# Fitting a minibinder to a greasy helical patch on an acetyltransferase

A helical surface rich in phenylalanine, leucine and isoleucine offers plenty of nonpolar area to bury but few side chains that can hydrogen bond. A binder has to match its shape while finding partners for any polar groups it covers. This site, on an acetyltransferase from Betaproteobacteria, poses that problem for an 86-residue minibinder.

Target sequence: MFDIGIFFKIKNRLSTFFQFLVYPIFFKSFGVGSRILRSKRVCGSTRIEVGSNTFINNGGWIEVIEGYVDSPLLSIGNRVYIGNDSHIIAIDSVVIEDSVIIADRVHIADYSHRYDDVKTPIIDQPLSLKGAVRVGSGTWIGEGVVIIGAKVGKNCVIGAMSLVNKDIPDYSVAVGVPAKVVRYWCKETGLWVQC

Starting binder: SREEFRELARLVEEIGRRTGNEEQARKLVRFFRRLAESDDPKAQAVLRGAHATLQGDDEFDDEFVAEVAEFRASPEFQAILDELRR

Backbone model:
Amino acid sequence: MFDIGIFFKIKNRLSTFFQFLVYPIFFKSFGVGSRILRSKRVCGSTRIEVGSNTFINNGGWIEVIEGYVDSPLLSIGNRVYIGNDSHIIAIDSVVIEDSVIIADRVHIADYSHRYDDVKTPIIDQPLSLKGAVRVGSGTWIGEGVVIIGAKVGKNCVIGAMSLVNKDIPDYSVAVGVPAKVVRYWCKETGLWVQC
Amino acid sequence: SREEFRELARLVEEIGRRTGNEEQARKLVRFFRRLAESDDPKAQAVLRGAHATLQGDDEFDDEFVAEVAEFRASPEFQAILDELRR
């Protein structure tokens, strides 16, 4: 079966010429071999670091929103894959470490809307920082996962459609809404342990 | 060439006006101006490639892509980048 996608790969490689040349001027950093395909939105790039050999697929929303902290940062490491239609948005700190796989339709943010003032519509209440986000090196974030204000350790697996709003330890498999660890690597026994 | 730079600058400045991004547009124009002023043949090749890309002609062979990669790694490119980031 002929893969019609090969033409987009060739075209995107040639289009990457412009990004390779120009994006280092506008991003805080933009490493060699990295590509951002056709995005929905890329804003606040002076606060965004992208490492080397990182690939961001179509429909992405990558943004730093100014005005909440003095030095906000969105950092995406080396050899990161980000699938179609995924969102990574920071008001303070979001860090995606090296060799992370983020599937399609993932939402990652360090904020939510405030709702504490019951006399004001939520749309009229400010954004609220929920906590710094980190996705540890080597981790796989499944399709449709939402991460809000939480740290995921290294070499984790987050099952599809999960909500991560609490920290996940290194070498863990977590699933659900909200996500719970269902398996972890026990170093003492050298085995994966069911929870 | 100087004509290629002038056309690039006009297009970039127009996009900047239409989108409210005049500061970013000025920065990009300064980048292309530095390429146009450079004696390095690689800088002229890069300017030509950028001009072709904005005209919708972005088919480049592997030798051209390698030449641009060499320029991006060069001390001259880094000096331009440092100037623009001030």
């Amino acid at each position: 079966m002929f893969d019609i996608g090969i033409f987009f790969k060739i075209k995107n490689r040639l289009s990457t010429f412009f990004q390779f040349l120009v994006y280092p001027i506008f991003f805080k950093s933009f490493g060699v071999g990295s590509r951002i395909l056709r995005s929905k939105r890329v804003c606040g790039s002076t606060r965004i670091e992208v490492g080397s050999n990182t690939f961001i697929n179509n429909g992405g929303w990558i943004e730093v929103i100014e005005g909440y902290v003095d030095s906000p940062l969105l950092s995406i490491g080396n050899r990161v894959y980000i699938g179609n239609d995924s969102h990574i948005i920071a008001i303070d700190s979001v860090v995606i470490e090296d060799s992370v796989i983020i599937a399609d339709r993932v939402h990652i943010a360090d904020y939510s809307h405030r709702y504490d003032d019951v006399k004001t519509p939520i749309i009229d209440q400010p954004l609220s920082l929920k906590g710094a986000v980190r996705v540890g090196s080597g981790t796989w974030i499944g399709e449709g996962v939402v991460i809000i204000g939480a740290k995921v350790g290294k070499n984790c697996v987050i099952g599809a459609m999960s909500l991560v709003n609490k920290d996940i330890p290194d070498y863990s498999v977590a699933v659900g809404v909200p996500a719970k660890v269902v398996r972890y690597w026990c170093k003492e026994t050298g085995l994966w342990v069911q929870c | 060439s100087r004509e290629e730079f002038r056309e690039l600058a006009r297009l970039v400045e127009e996009i900047g006006r239409r989108t409210g991004n005049e500061e970013q547009a000025r920065k990009l124009v300064r980048f292309f101006r530095r390429l146009a002023e450079s004696d390095d043949p690689k800088a002229q090749a890069v300017l030509r490639g950028a001009h072709a890309t904005l005209q919708g002609d972005d088919e480049f062979d592997d030798e051209f892509v390698a030449e641009v990669a060499e320029f991006r790694a060069s001390p001259e490119f880094q000096a331009i980048l440092d100037e623009l980031r001030r």

All structures and binding changes here are computed, not measured. Each variant is built on the working design, the best so far, and compared with it.

## Aspartate 58 to glutamate and phenylalanine 60 to tyrosine

In a binder loop, Asp58 grazes target Leu14 and Ser15, while Phe60 rests on target Phe17. Under these mutations, predicted affinity hardly moves. Tyr60 keeps Phe17 and adds a backbone hydrogen bond to target Arg13, while Glu58 makes no lasting contact. Gains and losses may cancel.

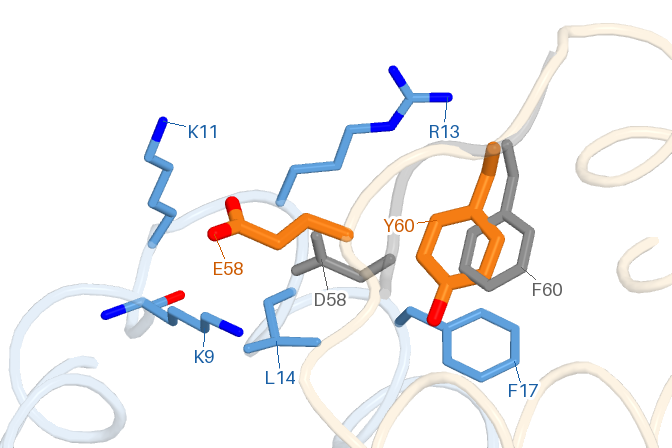
Aspartate 58 to glutamate and phenylalanine 60 to tyrosine, with old side chains gray, new ones orange, and target residues including Arg13, Leu14 and Phe17 blue. These views use one predicted model apiece and draw its polar contacts as dashes; the text counts only contacts that most of the models share.

## Arginine 85 to leucine

Binder Arg85, in helix 5, hydrogen bonds to the backbone of target Pro24. The variant's predicted grip loosens, and no reliable bound pose emerges. Leucine's side chain cannot donate that bond, a likely cause.

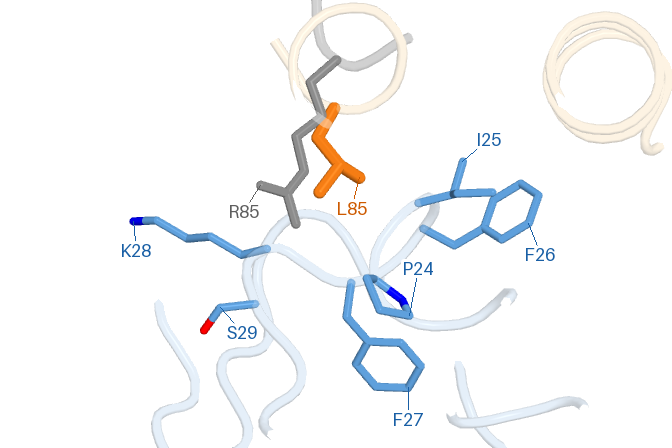
Arginine 85 to leucine, beside target Pro24 through Ser29.

## Phenylalanine 31 to tryptophan and leucine 84 to valine

Binder Phe31, in helix 2, touches target Leu21 and Ile25, and binder Leu84 shares Ile25. For this variant, computed binding strength shrinks, and its placement is uncertain. Tryptophan may crowd the interface or valine may fall short; the pair does not separate these effects.

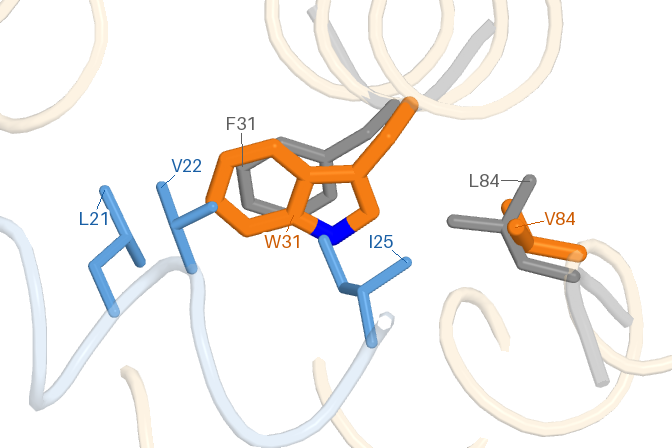
Phenylalanine 31 to tryptophan and leucine 84 to valine, with target Leu21, Val22 and Ile25.

## Leucine 81 to glutamate

Binder Leu81, in helix 5, lies against target Pro24 and Ile25. After the mutation, the binder is predicted to hold on more loosely than the working design. It finds no convincing pose, probably because burying a charge against nonpolar side chains is costly.

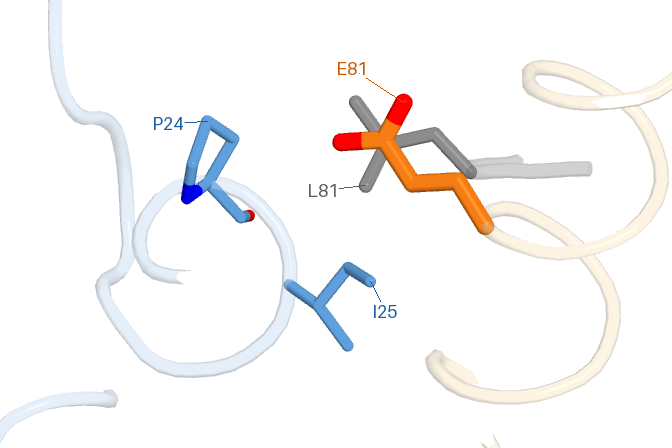
Leucine 81 to glutamate, with target Pro24 and Ile25.

## Aspartate 62 to glutamate

The binder is altered at Asp62, a helix 4 residue without steady target contact. Its modelled grip stays much as it was. Glu62 makes no steady contact either, which likely explains the indifference.

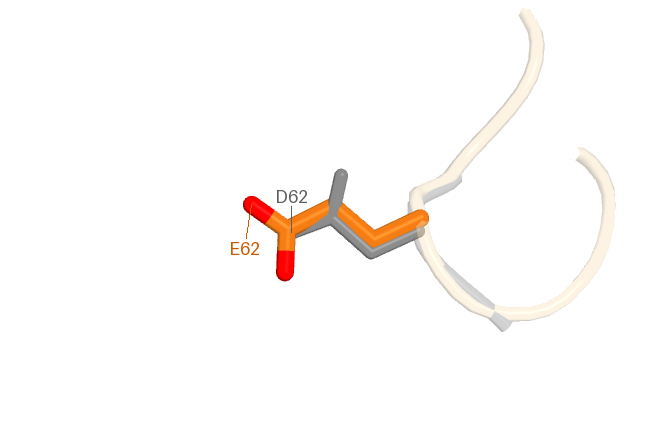
Aspartate 62 to glutamate, with no target residue nearby.

## Leucine 28 to phenylalanine

Binder Leu28, in helix 2, nestles against target Val22 and Phe26. The binder bearing phenylalanine underperforms the working design in the prediction, with no dependable pose. The ring suits this surface chemically but may be too bulky here.

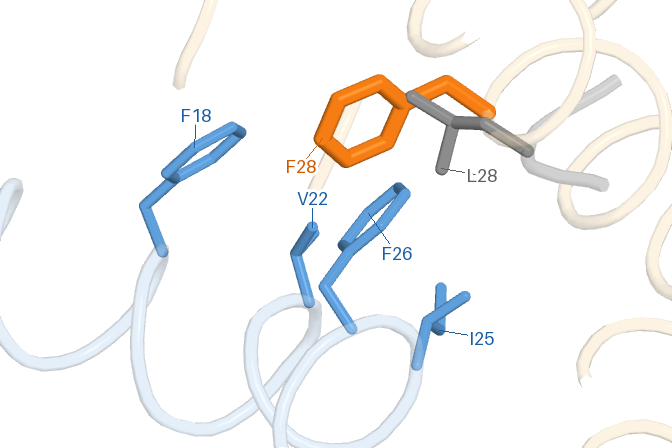
Leucine 28 to phenylalanine, with target Phe18, Val22, Ile25 and Phe26.

## Glutamine 24 to glutamate

Binder Gln24, in helix 2, leans on target Phe26. Under this mutation, expected affinity stays about level. Glu24 touches target Phe2 as well as Phe26, perhaps packing with its carbons while its charge remains in water.

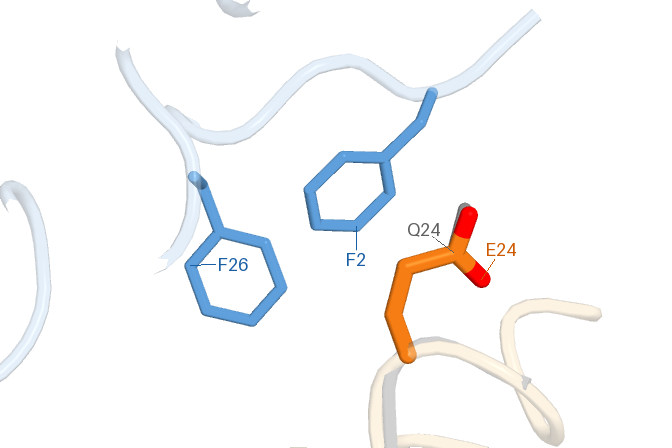
Glutamine 24 to glutamate, with target Phe2 and Phe26.

## Lysine 27 to glutamate

One turn along, binder Lys27 lies across target Ile25 and Phe26. The variant's computed grip loosens, leaving its contacts unresolved. Lysine's long hydrocarbon stem probably supplies packing that glutamate cannot, though charge reversal may also matter.

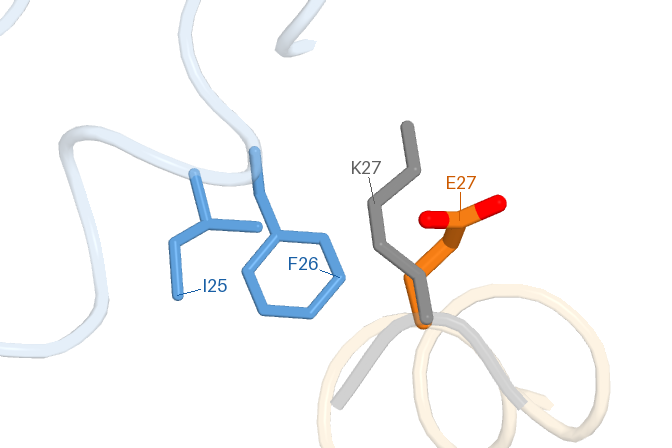
Lysine 27 to glutamate, with target Ile25 and Phe26.

## Aspartate 62 to glutamine

This mutation removes the charge of binder Asp62, which sits off the interface. Predicted binding strength persists. Gln62 also stays clear of the target. Helix 4 loses some contacts with target Phe17 and Phe20, at no evident cost.

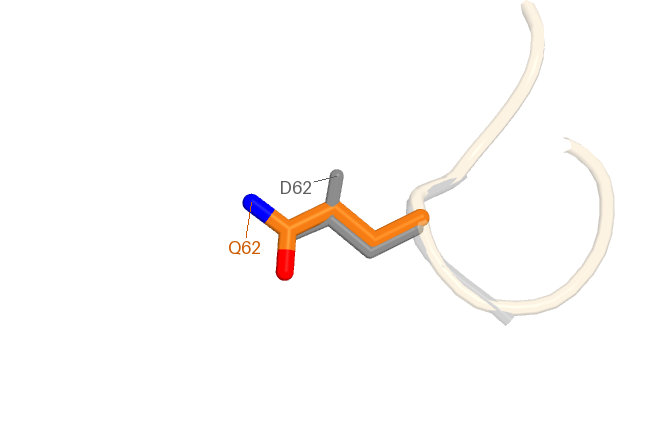
Aspartate 62 to glutamine, with no target residue nearby.

## Phenylalanine 60 to leucine

Binder Phe60 meets target Phe17 from its loop. With leucine there, the binder is expected to hold on about as tightly as the working design. Leu60 keeps the contact, suggesting that an aromatic ring is unnecessary.

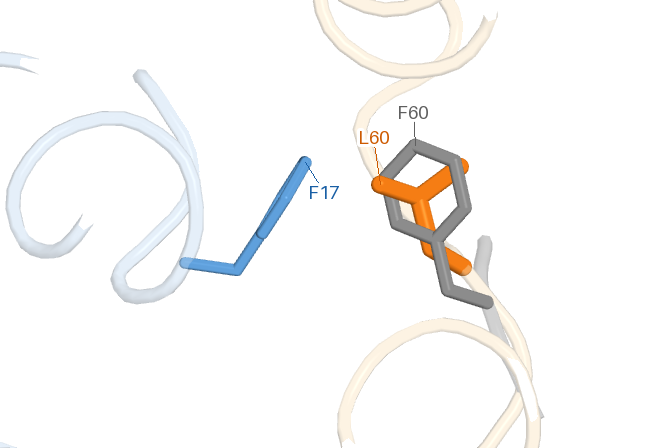
Phenylalanine 60 to leucine, with target Phe17.

## Valine 68 to isoleucine and alanine 69 to isoleucine

The binder is altered in helix 4, where Val68 touches target Phe17 and Ala69 touches target Phe20. Its predicted grip is essentially unchanged. Ile68 shifts to target Phe20 and Leu21, Ile69 keeps Phe20, and binder Phe31 loses Leu21. The added bulk seems only to redistribute packing.

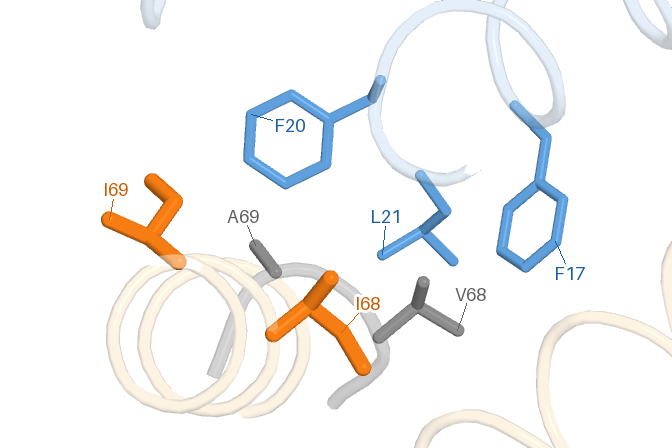
Valine 68 and alanine 69 to isoleucine, with target Phe17, Phe20 and Leu21.

## Leucine 84 to methionine

Binder Leu84, in helix 5, contacts target Ile25. The binder bearing methionine is predicted to perform like the working design, which is still the starting sequence. Met84 retains the contact, apparently an equivalent nonpolar fit.

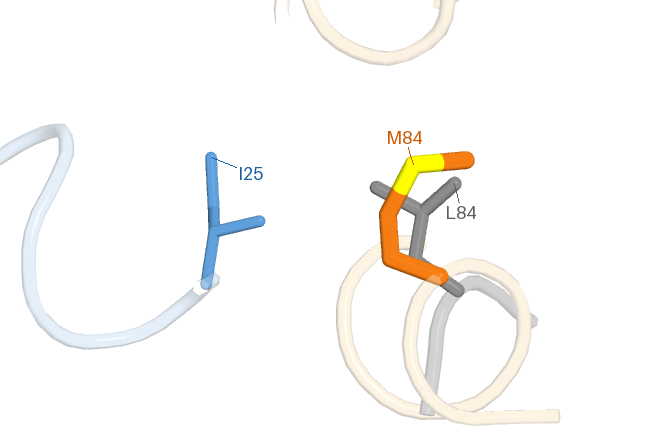
Leucine 84 to methionine, with target Ile25.

## Threonine 53 to isoleucine, valine 68 to methionine and arginine 85 to lysine

Binder Thr53, in helix 3, brushes target Phe17 and Phe18; Val68 touches target Phe17, and Arg85 bonds to the target backbone at Pro24. Under these mutations, predicted affinity moves upward, and all three are carried forward.

Ile53 packs against target Leu14 and Phe17, and Met68 spans target Phe17 and Leu21. Lys85 touches target Ile25 and hydrogen bonds to the target backbone at Pro24, Phe27 and Lys28, its ammonium group suiting clustered carbonyls. Fuller packing and added bonds may both help, but no mutation can be credited alone.

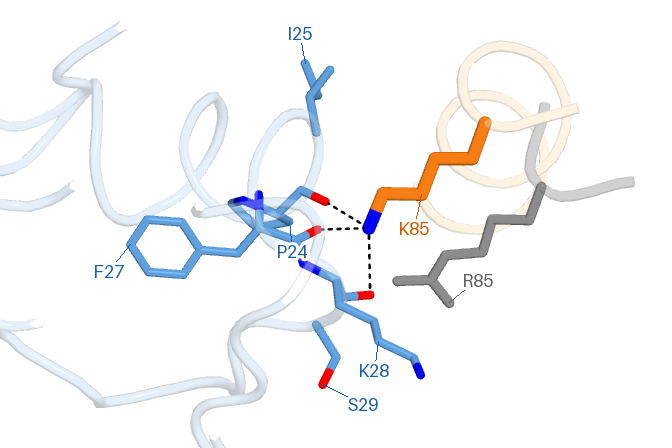
Arginine 85 to lysine, with target Pro24, Ile25, Phe27 and Lys28.

## Phenylalanine 77 to tyrosine

Binder Phe77, in helix 5, sits against target Leu21 and Pro24. The variant's modelled grip tightens greatly, and it becomes the working design. Tyr77 still packs against Leu21 and now hydrogen bonds to its backbone. The added hydroxyl probably satisfies a carbonyl in greasy surroundings, outweighing packing lost at target Pro24, Leu14 and Phe17.

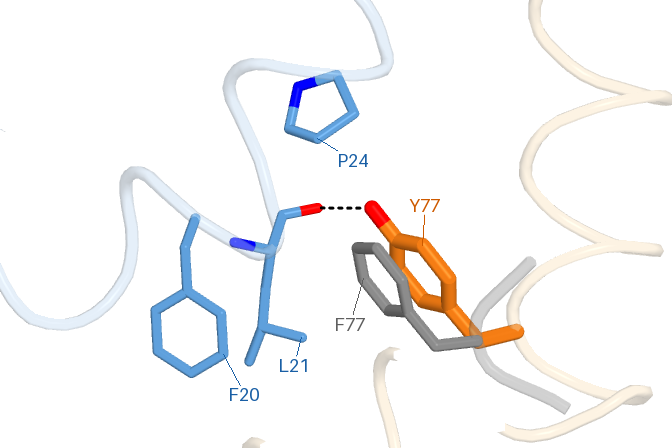
Phenylalanine 77 to tyrosine, with target Phe20, Leu21 and Pro24.

## Leucine 28 to valine

In the working design, binder Leu28 touches target Val22. For the valine variant, computed binding strength grows, and the mutation is kept. Val28 meets target Phe18 and Phe26, binder Phe31 gains target Val22, and binder Phe32 and Val46 gain target Phe17. A smaller side chain may let helix 2 settle closer, consistent with phenylalanine's earlier setback here.

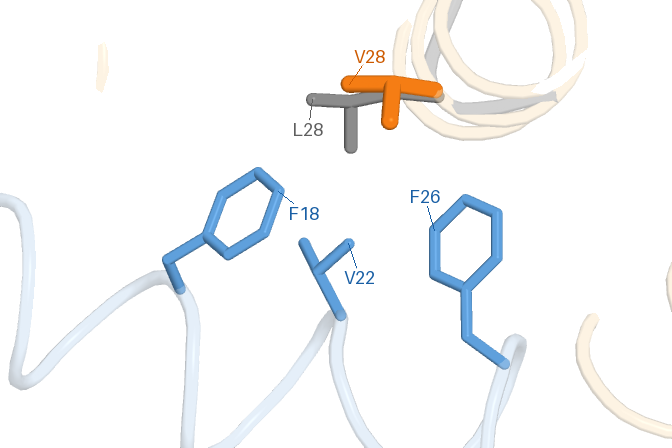
Leucine 28 to valine, with target Phe18, Val22 and Phe26.

## Valine 28 to tyrosine and leucine 81 to phenylalanine

Binder Val28 contacts target Phe18 and Phe26, while Leu81 covers target Pro24 and Ile25. After these mutations, the binder is predicted to hold on far more loosely than the working design, with no trustworthy pose. Crowding at position 28 would fit the earlier variants, but Phe81 may contribute.

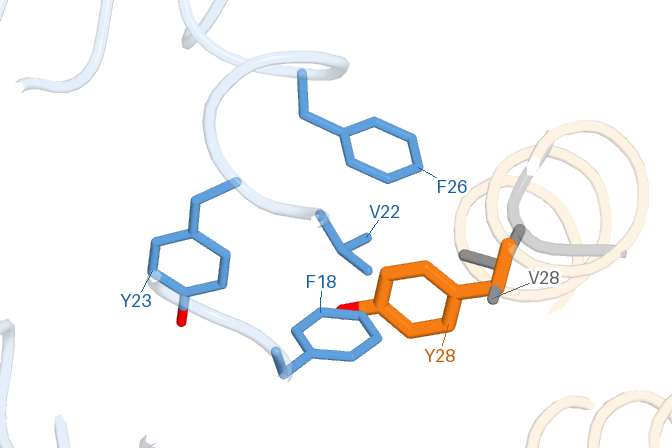
Valine 28 to tyrosine, with target Phe18, Val22, Tyr23 and Phe26.

## Glutamate 7 to aspartate and aspartate 57 to glycine

The binder is altered at Glu7, in helix 1 and off the interface, and at loop residue Asp57, which skims target Arg13. Its predicted grip is thereby tightened, and both mutations are kept. Neither new residue steadily touches the target, although binder Val28 gains target Val22 and binder Phe32 gains target Phe18. Direct contacts do not explain the result; glycine may relax the loop.

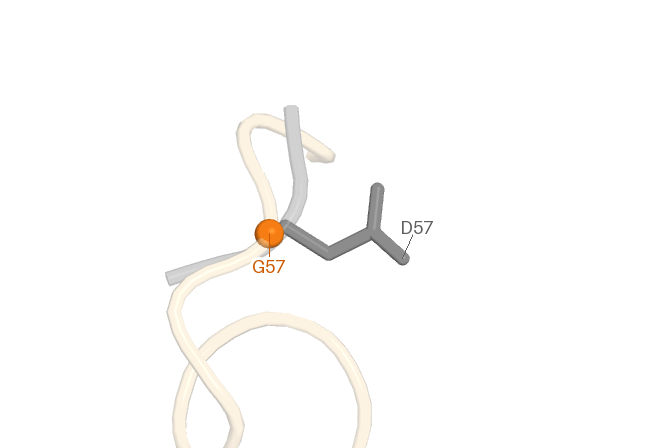
Aspartate 57 to glycine, with no target residue nearby.

## The resulting design

The best design combines aspartate 7, valine 28, isoleucine 53, glycine 57, methionine 68, tyrosine 77 and lysine 85. It is predicted to bind far better than the start, with a confidently modelled interface.

Final sequence: SREEFRDLARLVEEIGRRTGNEEQARKVVRFFRRLAESDDPKAQAVLRGAHAILQGGDEFDDEFVAEMAEFRASPEYQAILDELKR

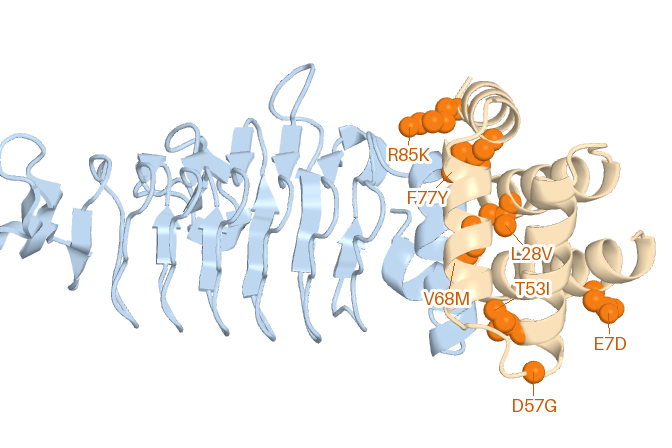
The final complex, with the target pale blue, the binder pale orange and mutated side chains as orange spheres.

## What this target wants

The predictions favor nonpolar cover for target Phe17, Phe20, Leu21, Val22, Ile25 and Phe26. Binder helix 2 supplies it through a compact Val28, the stem of Lys27, and the rings of Phe31 and Phe32. Helix 5 adds Leu81 and either leucine or methionine at 84. Binder Ile53 and Met68 extend the packing, though their separate worth is unknown.

They also favor hydrogen bond donors that reach the target's backbone: Tyr77 most clearly, along with Lys85 and the unchanged Arg72, which bonds to target Phe20 and Phe30.

Binder positions 24, 60 and 62 tolerate the substitutions tried. The predictions argue against aromatic bulk at 28, glutamate at 27 or 81, a side chain at 85 that cannot donate a hydrogen bond, and the pairing of tryptophan 31 with valine 84.